# Shaping a minibinder against a bacterial anticodon-binding domain

The surface this binder covers has a short strand at its center, with a loop carrying acidic and basic side chains at one end. A helix flanks it on one side, and another helix presents aromatic rings on the other. It belongs to a bacterial anticodon-binding domain-containing protein, and an 88-residue helical minibinder lies across it. Every structure and binding effect here is computed, and none has been measured.

Target sequence: MVEKYHDDKGIIWPESVAPYQVHLIGLDLKDKSIKSKVFKVYKELLDKNVDVLFDDREEVTAGEKFADADLIGIPIRLVVSKRTDNQVEFKKRTDKKTELLALDDIIGRL

Starting binder: SHRRRRLARKIERELERLKKKAKSYSKPEQAIFRIHRHAIKDLLREGGASPRELRRTLRLLERAAKKGPSAVLRAMSRAIVDLMRANQ

Predicted structure:
């Protein structure tokens, strides 16, 4: 099935979907402090040359964003929300567990 | 400036043209397209890009529009990164 989950050829993507390492999802983005936090996460990932699909839509529900993420199938999902405080939710698509990690720890795993 | 606003409007018109074409994309492609279109529109509204940067973005999208869905989505992704950096 899937062996090397990230940028390896073990995953078959729809042809038009560019390979992204990370799907970054911002929730609660009408809160300016949360919006600021997730944009900072995004900029740090870009500075480290991580290929990121960033869902920054404010008028889309969390459920719709997660349904889109499942559909797109990017191997690592990151979530920033009111509930994550100064950390980030980290989940591999193939894993059931979600972890709360500092961004530096996440970047070390990429 | 007049030139900056004109180019931003041209990019928005190109996004609307691409939206029409994207109706035929696969479901994952349509989801990525929606995410990218929203990000580009927001970054254009922030207004940090120069006319030269906006013209480069417009040309990138126009060239990709002549190709298939993969090229369009990659061009939109590149546009987002370029505009984000221009707004810094």

The binder's helix 2 runs over the target's Leu53, reaching Tyr20, Asp56, Arg57, Asp68 and Ile72. Its helix 4 faces the target's Phe39 and Tyr42. Each design changes the parent sequence, meaning the best binder so far, which stays in place unless a design beats it.

## Helix 4 and the target's tyrosines

The short version for L73F, R74W and M84Q: much worse predicted binding. In helix 4, Leu73 rests on the target's Ser16, whereas Phe73 only grazes Tyr20. Position 74 makes no lasting contact either way. Polar Gln84 keeps the target's Tyr42 and reaches Leu46 but gives up Phe39, and the binder's Ile32 loses Leu53. Poorer nonpolar packing is a plausible cause.

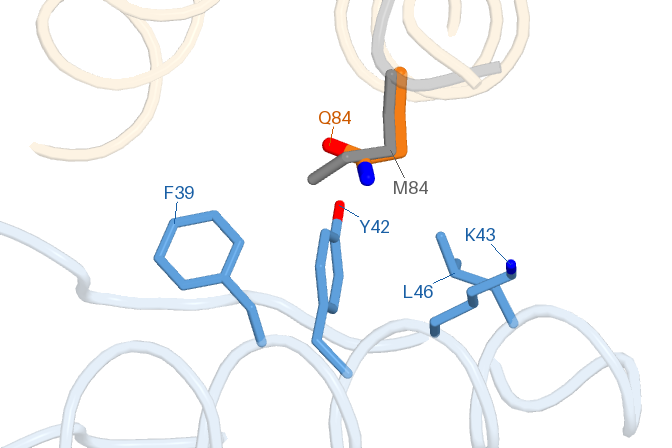
M84Q beside the target's Phe39, Tyr42, Lys43 and Leu46, with the old side chain gray, the new one orange and target residues blue. The close-ups each come from a single predicted structure, whose polar contacts are dashed; the text counts only contacts that most of the models share.

With H36L, R74K and R85E, predicted affinity worsens sharply, and the binder has no reliable placement. Leucine cannot make the hydrogen bond that His36 in helix 2 forms with the target's Tyr20, which may matter. The helix 4 arginines contribute little contact, with Arg85 just brushing the target's Leu46, though R85E does reverse a charge.

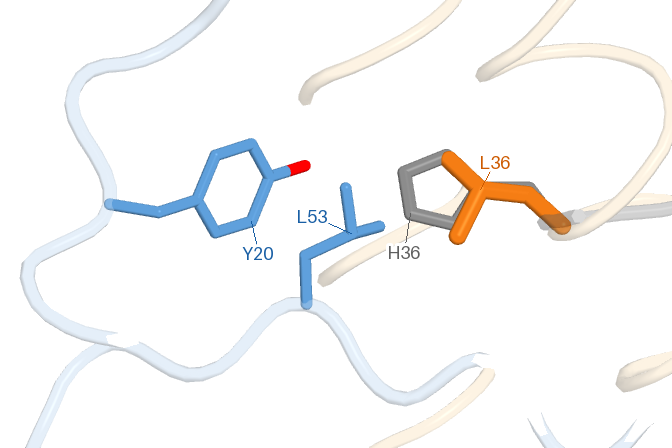
H36L, laid onto the parent's pose, near the target's Tyr20 and Leu53.

## The edge around Asp68

The predicted change in binding for A31Y, R34Q and M84L is a large decrease, with no dependable model of the complex. In helix 2, Ala31 sits against the target's Asp68 and Ile72, where a tyrosine ring may be too bulky. Gln34 removes a salt bridge to the target's Asp68, along with a possible repulsion from Arg57. Leu84 puts a branched chain where methionine meets the target's aromatic rings.

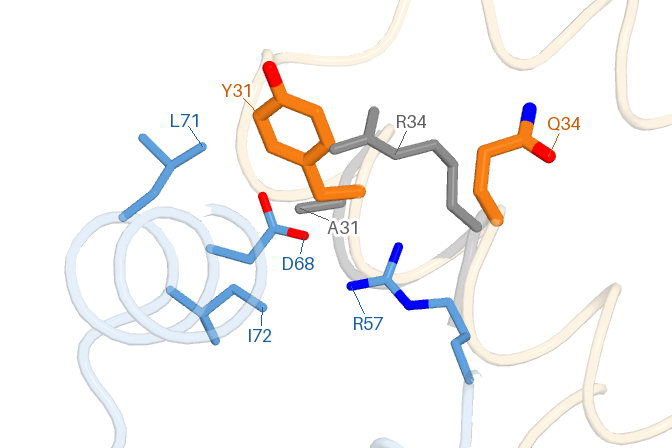
A31Y and R34Q, overlaid on the parent's pose, with the target's Arg57, Asp68, Leu71 and Ile72.

S26D and R74H are predicted to give much weaker binding, again with the placement uncertain. Neither the binder's loop residue Ser26 nor Arg74 in helix 4 holds a steady contact, so the contacts do not explain this.

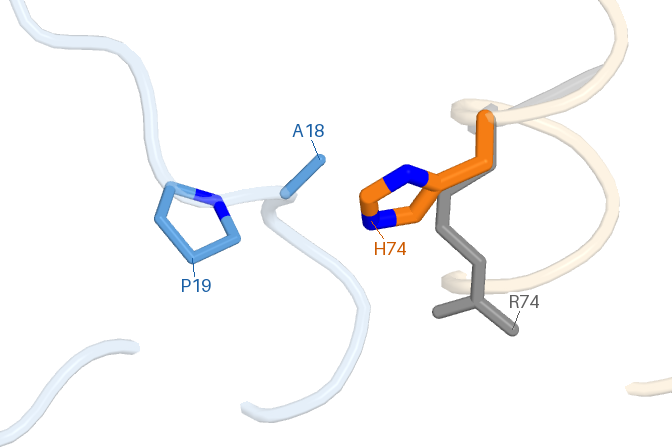
R74H, placed on the parent's pose, near the target's Ala18 and Pro19.

Next come A31I, R34H and P69F, and modelled affinity falls steeply. Ile31 keeps alanine's contacts with the target's Asp68 and Ile72, and the binder's Ile35 gains Arg57. His34 loses the salt bridge, while Phe69 in helix 4 loses proline's light touch on the target's Ser16. Replacing that proline could also disturb the binder's own shape.

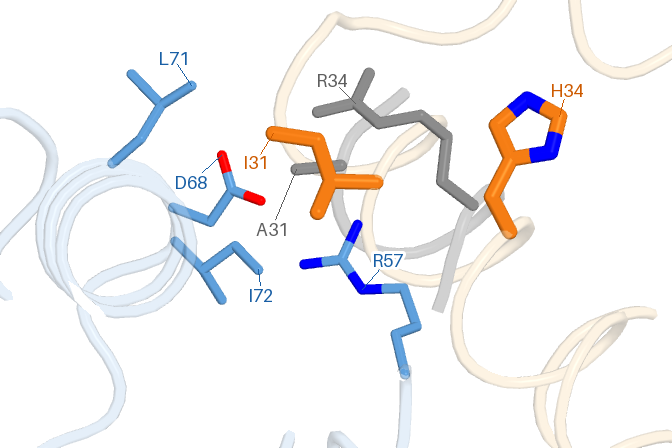
A31I and R34H beside the target's Arg57, Asp68, Leu71 and Ile72.

K27I, S70H and S77D bring a large predicted decrease in binding and no trustworthy pose. Lys27 in helix 2 lies against the target's Leu71, a contact that shorter, branched isoleucine may not reproduce. In helix 4, Ser70 skims the target's Glu15 and Ser16, and Ser77 skims Tyr20, so added bulk or charge could be awkward there.

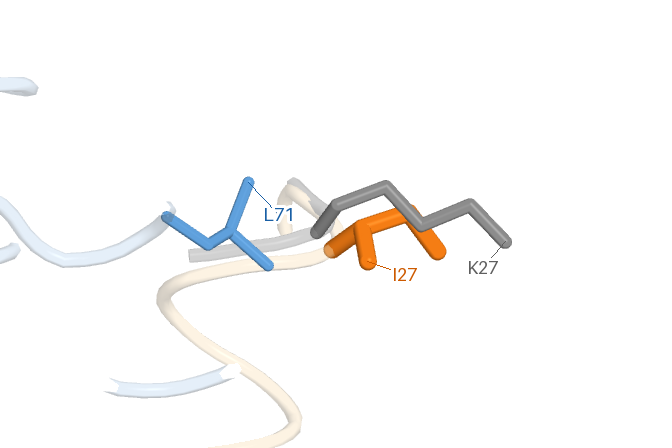
K27I, laid onto the parent's pose, beside the target's Leu71.

The short version for A31E, D42E and R85M: far poorer expected binding, with no settled complex. Glu31 would put a negative charge against the target's Asp68, and Glu42 in helix 2 keeps one near Asp56. Repulsion is a reasonable guess, although Met85 also removes a positive charge at the margin.

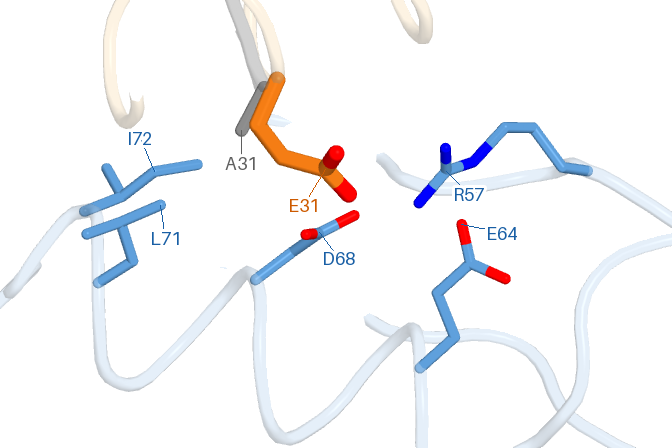
A31E, overlaid on the parent's pose, among the target's Arg57, Glu64, Asp68, Leu71 and Ile72.

With A31I and I80V, predicted affinity improves. Ile31 offers more nonpolar surface to the target's Asp68 and Ile72, and Val80 in helix 4 settles against Tyr42, which isoleucine only brushed. The binder's Ile35 gains the target's Arg57, and its Gln88 gains Lys43. The salt bridge from the binder's Arg34 disappears, so it seems dispensable here. A31I also appeared with R34H and P69F, suggesting that its companions decided that earlier loss. Both changes enter the parent sequence.

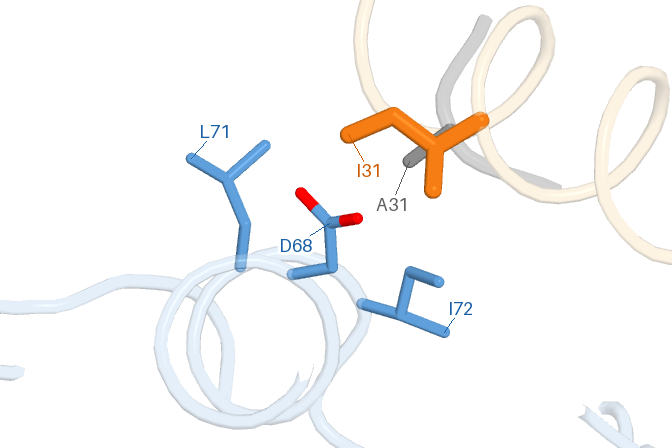
A31I against the target's Asp68, Leu71 and Ile72.

## The central strand and its neighbors

The computed change in binding for I32V and I35V is a large decrease. Both helix 2 residues keep their target partners: Tyr20, Leu53 and Ile72 for position 32, and Leu53, Asp55 and Arg57 for position 35. Each valine is a carbon shorter, so packing may be looser, but the contact pattern alone gives no explanation.

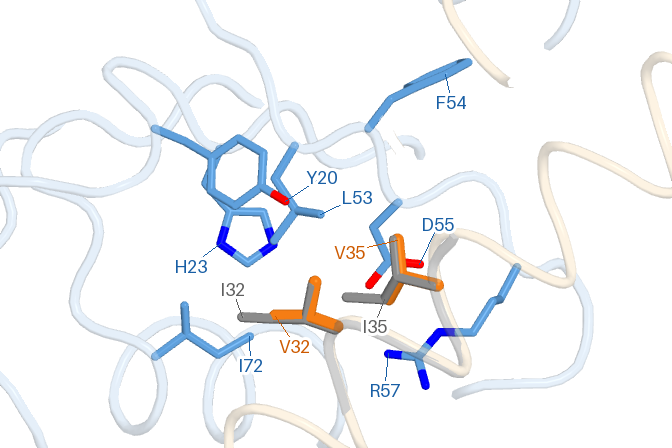
I35V and I32V over the target's Tyr20, His23, Leu53, Phe54, Asp55, Arg57 and Ile72.

For I32Y and V80I, the verdict is little change in predicted binding. Tyr32 keeps isoleucine's partners and extends to the target's Ile74, while Ile80 still meets Tyr42. The binder's Ile31 adds the target's Leu71, and its His38 and Asp42 add contacts with Asp56. Position 32 seems to have room for a ring, but the extra contacts bring no net gain, and the parent sequence stands.

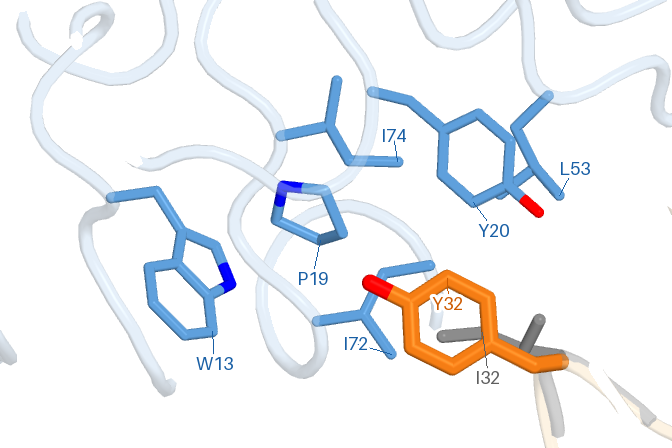
I32Y among the target's Trp13, Pro19, Tyr20, Leu53, Ile72 and Ile74.

With L43I and V80I, predicted affinity holds about level, and neither is kept. Position 43 in helix 2 grazes the target's Phe39 as either isomer, and position 80 stays on Tyr42. Restoring Ile80 has now twice come at no evident cost, hinting that Ile31 supplied more of the earlier gain.

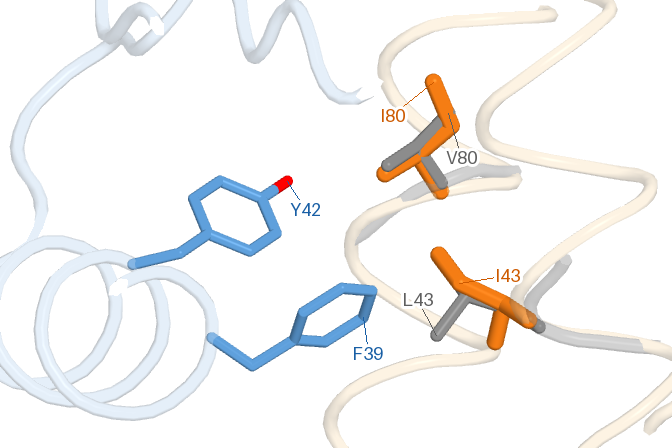
V80I and L43I beside the target's Phe39 and Tyr42.

I35L and D42E give a large decrease in modelled binding. Leu35 touches the same target residues as isoleucine, with its branch in a different place. In this parent sequence, Asp42 forms a salt bridge with the target's Lys35 while lying near Asp56, but Glu42 holds no steady contact. The binder's Ile31 gains the target's Leu71, and its Val80 loses Tyr42. Both substitutions at position 35 have now accompanied losses, so isoleucine's shape may matter.

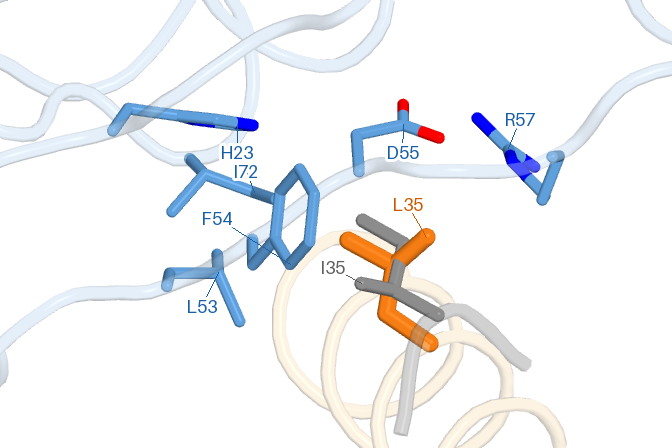
I35L with the target's His23, Leu53, Phe54, Asp55, Arg57 and Ile72.

## From Ile72 across to Phe39

The short version for I31M and R85I: much worse computed binding, with no reliable placement. Long, flexible methionine may fit the target's Asp68 and Ile72 less well than compact isoleucine. Arg85 only skims the target's Leu46 and Asn49, yet every design replacing it has fared badly, so it cannot be dismissed.

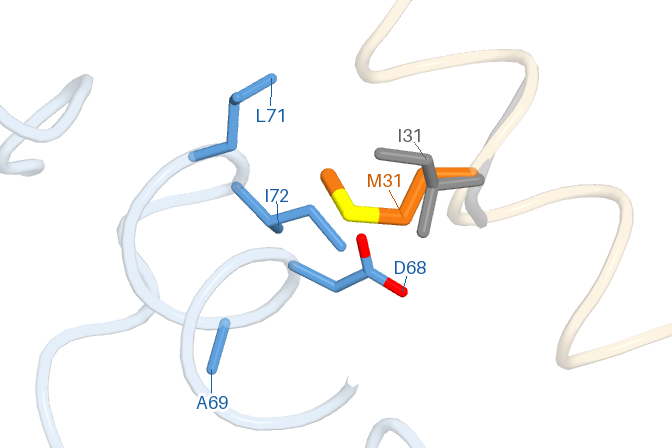
I31M, placed on the parent's pose, near the target's Asp68, Ala69, Leu71 and Ile72.

With H36F and D42S, predicted affinity drops heavily and the pose is unresolved. His36 both leans on and hydrogen bonds to the target's Tyr20, and phenylalanine keeps a ring but, like leucine, cannot form that bond. Ser42 removes both the attraction to the target's Lys35 and the like charge near Asp56.

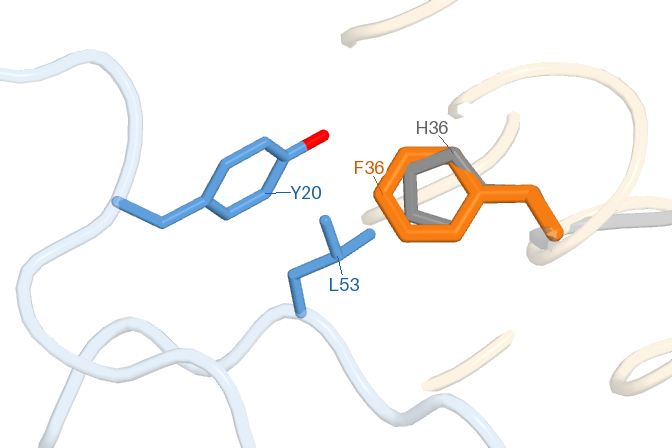
H36F, laid onto the parent's pose, beside the target's Tyr20 and Leu53.

The predicted change in binding for M84A and N87Q is an increase. Ala84 keeps the target's Phe39 and Tyr42 while releasing Lys43 and Leu46. Asn87 had no lasting contact, but longer Gln87 rests on the target's Phe39 and makes a backbone hydrogen bond with Lys43. The binder's Leu43 now also packs against Phe39, although its Gln88 loses Lys43. A small residue at 84 may let helix 4 sit closer, which would fit the poor showing of designs carrying glutamine or leucine there. Both changes join the parent sequence.

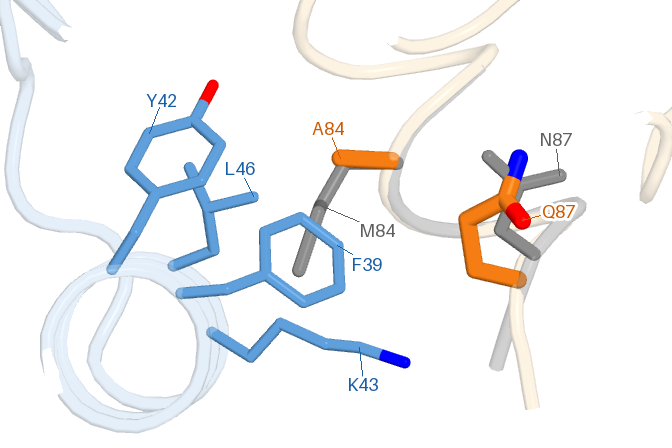
M84A and N87Q against the target's Phe39, Tyr42, Lys43 and Leu46.

For I32T, D42S and V81A, the verdict is better predicted binding, and all three are kept. Thr32 retains the target's Tyr20 and Leu53 but lets go of Ile72. Ser42 only brushes the target's Lys35 and Asp56, giving up a salt bridge but also probable repulsion from Asp56 and Glu58. In helix 4, Ala81 stays on the target's Leu46 and adds a backbone hydrogen bond with Tyr42.

Elsewhere, the binder's Pro28 gains the target's Ile11 and its His36 gains Leu53. Its Arg34 no longer sits near the target's Arg57, and its Arg85 loses a hydrogen bond to the Leu46 backbone. No single change can take the credit, but Ser42's presence here points toward H36F as the earlier problem, and Thr32 suggests that lost bulk at 32 does not itself explain the double-valine result.

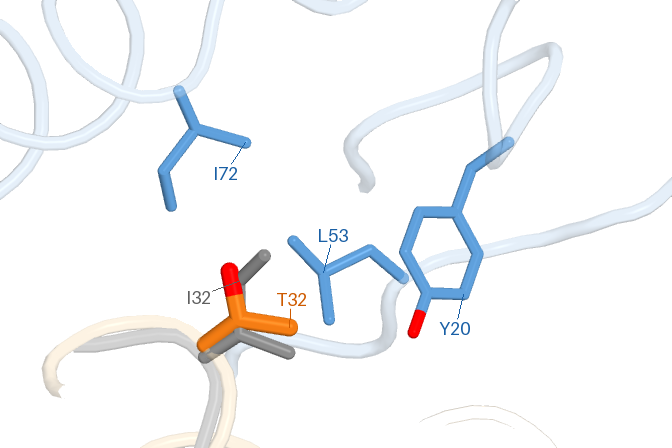
I32T beside the target's Tyr20, Leu53 and Ile72.

## What this surface asks of a binder

That last design is the best overall, with a confidently modelled interface and far better predicted binding than the start. It carries A31I, I32T, D42S, I80V, V81A, M84A and N87Q.

Final binder: SHRRRRLARKIERELERLKKKAKSYSKPEQITFRIHRHAIKSLLREGGASPRELRRTLRLLERAAKKGPSAVLRAMSRAVADLARAQQ

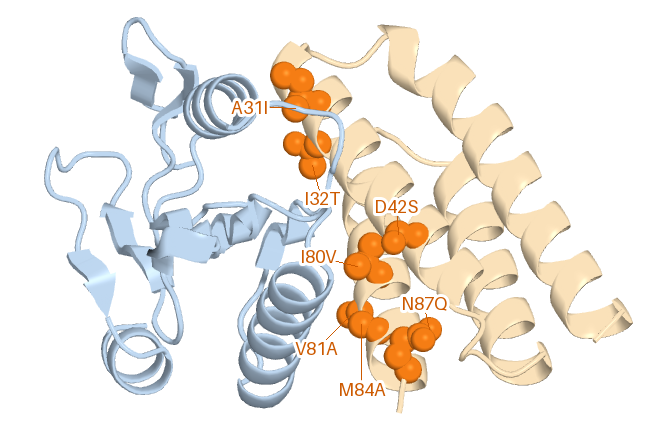
The final complex, with the target pale blue, the binder pale orange and side chains that differ from the start as orange spheres.

On helix 2, the predictions favor isoleucine at 31 against the target's Asp68 and Ile72, and isoleucine at 35 across Leu53, Asp55 and Arg57. They favor keeping His36 for its hydrogen bond to the target's Tyr20. The binder's His38 bonds to Asp56 and its Pro28 covers Ile11, Leu71 and Ile72, though neither was varied. Position 32 accepts threonine or tyrosine, and neutral serine can serve at 42 beside the acidic loop.

On helix 4, they favor small side chains against the target's Phe39, Tyr42 and Leu46: alanine at 81 and 84, valine or isoleucine at 80, and glutamine reaching in from 87.

Because changes came in groups, the cautions are inferences. The predictions argue against tyrosine, methionine or glutamate at binder position 31, valine or leucine at 35, purely nonpolar residues at 36, glutamate at 42, and glutamine or leucine at 84. They also favor leaving the binder's Arg74 and Arg85 alone, despite how little either touches the target.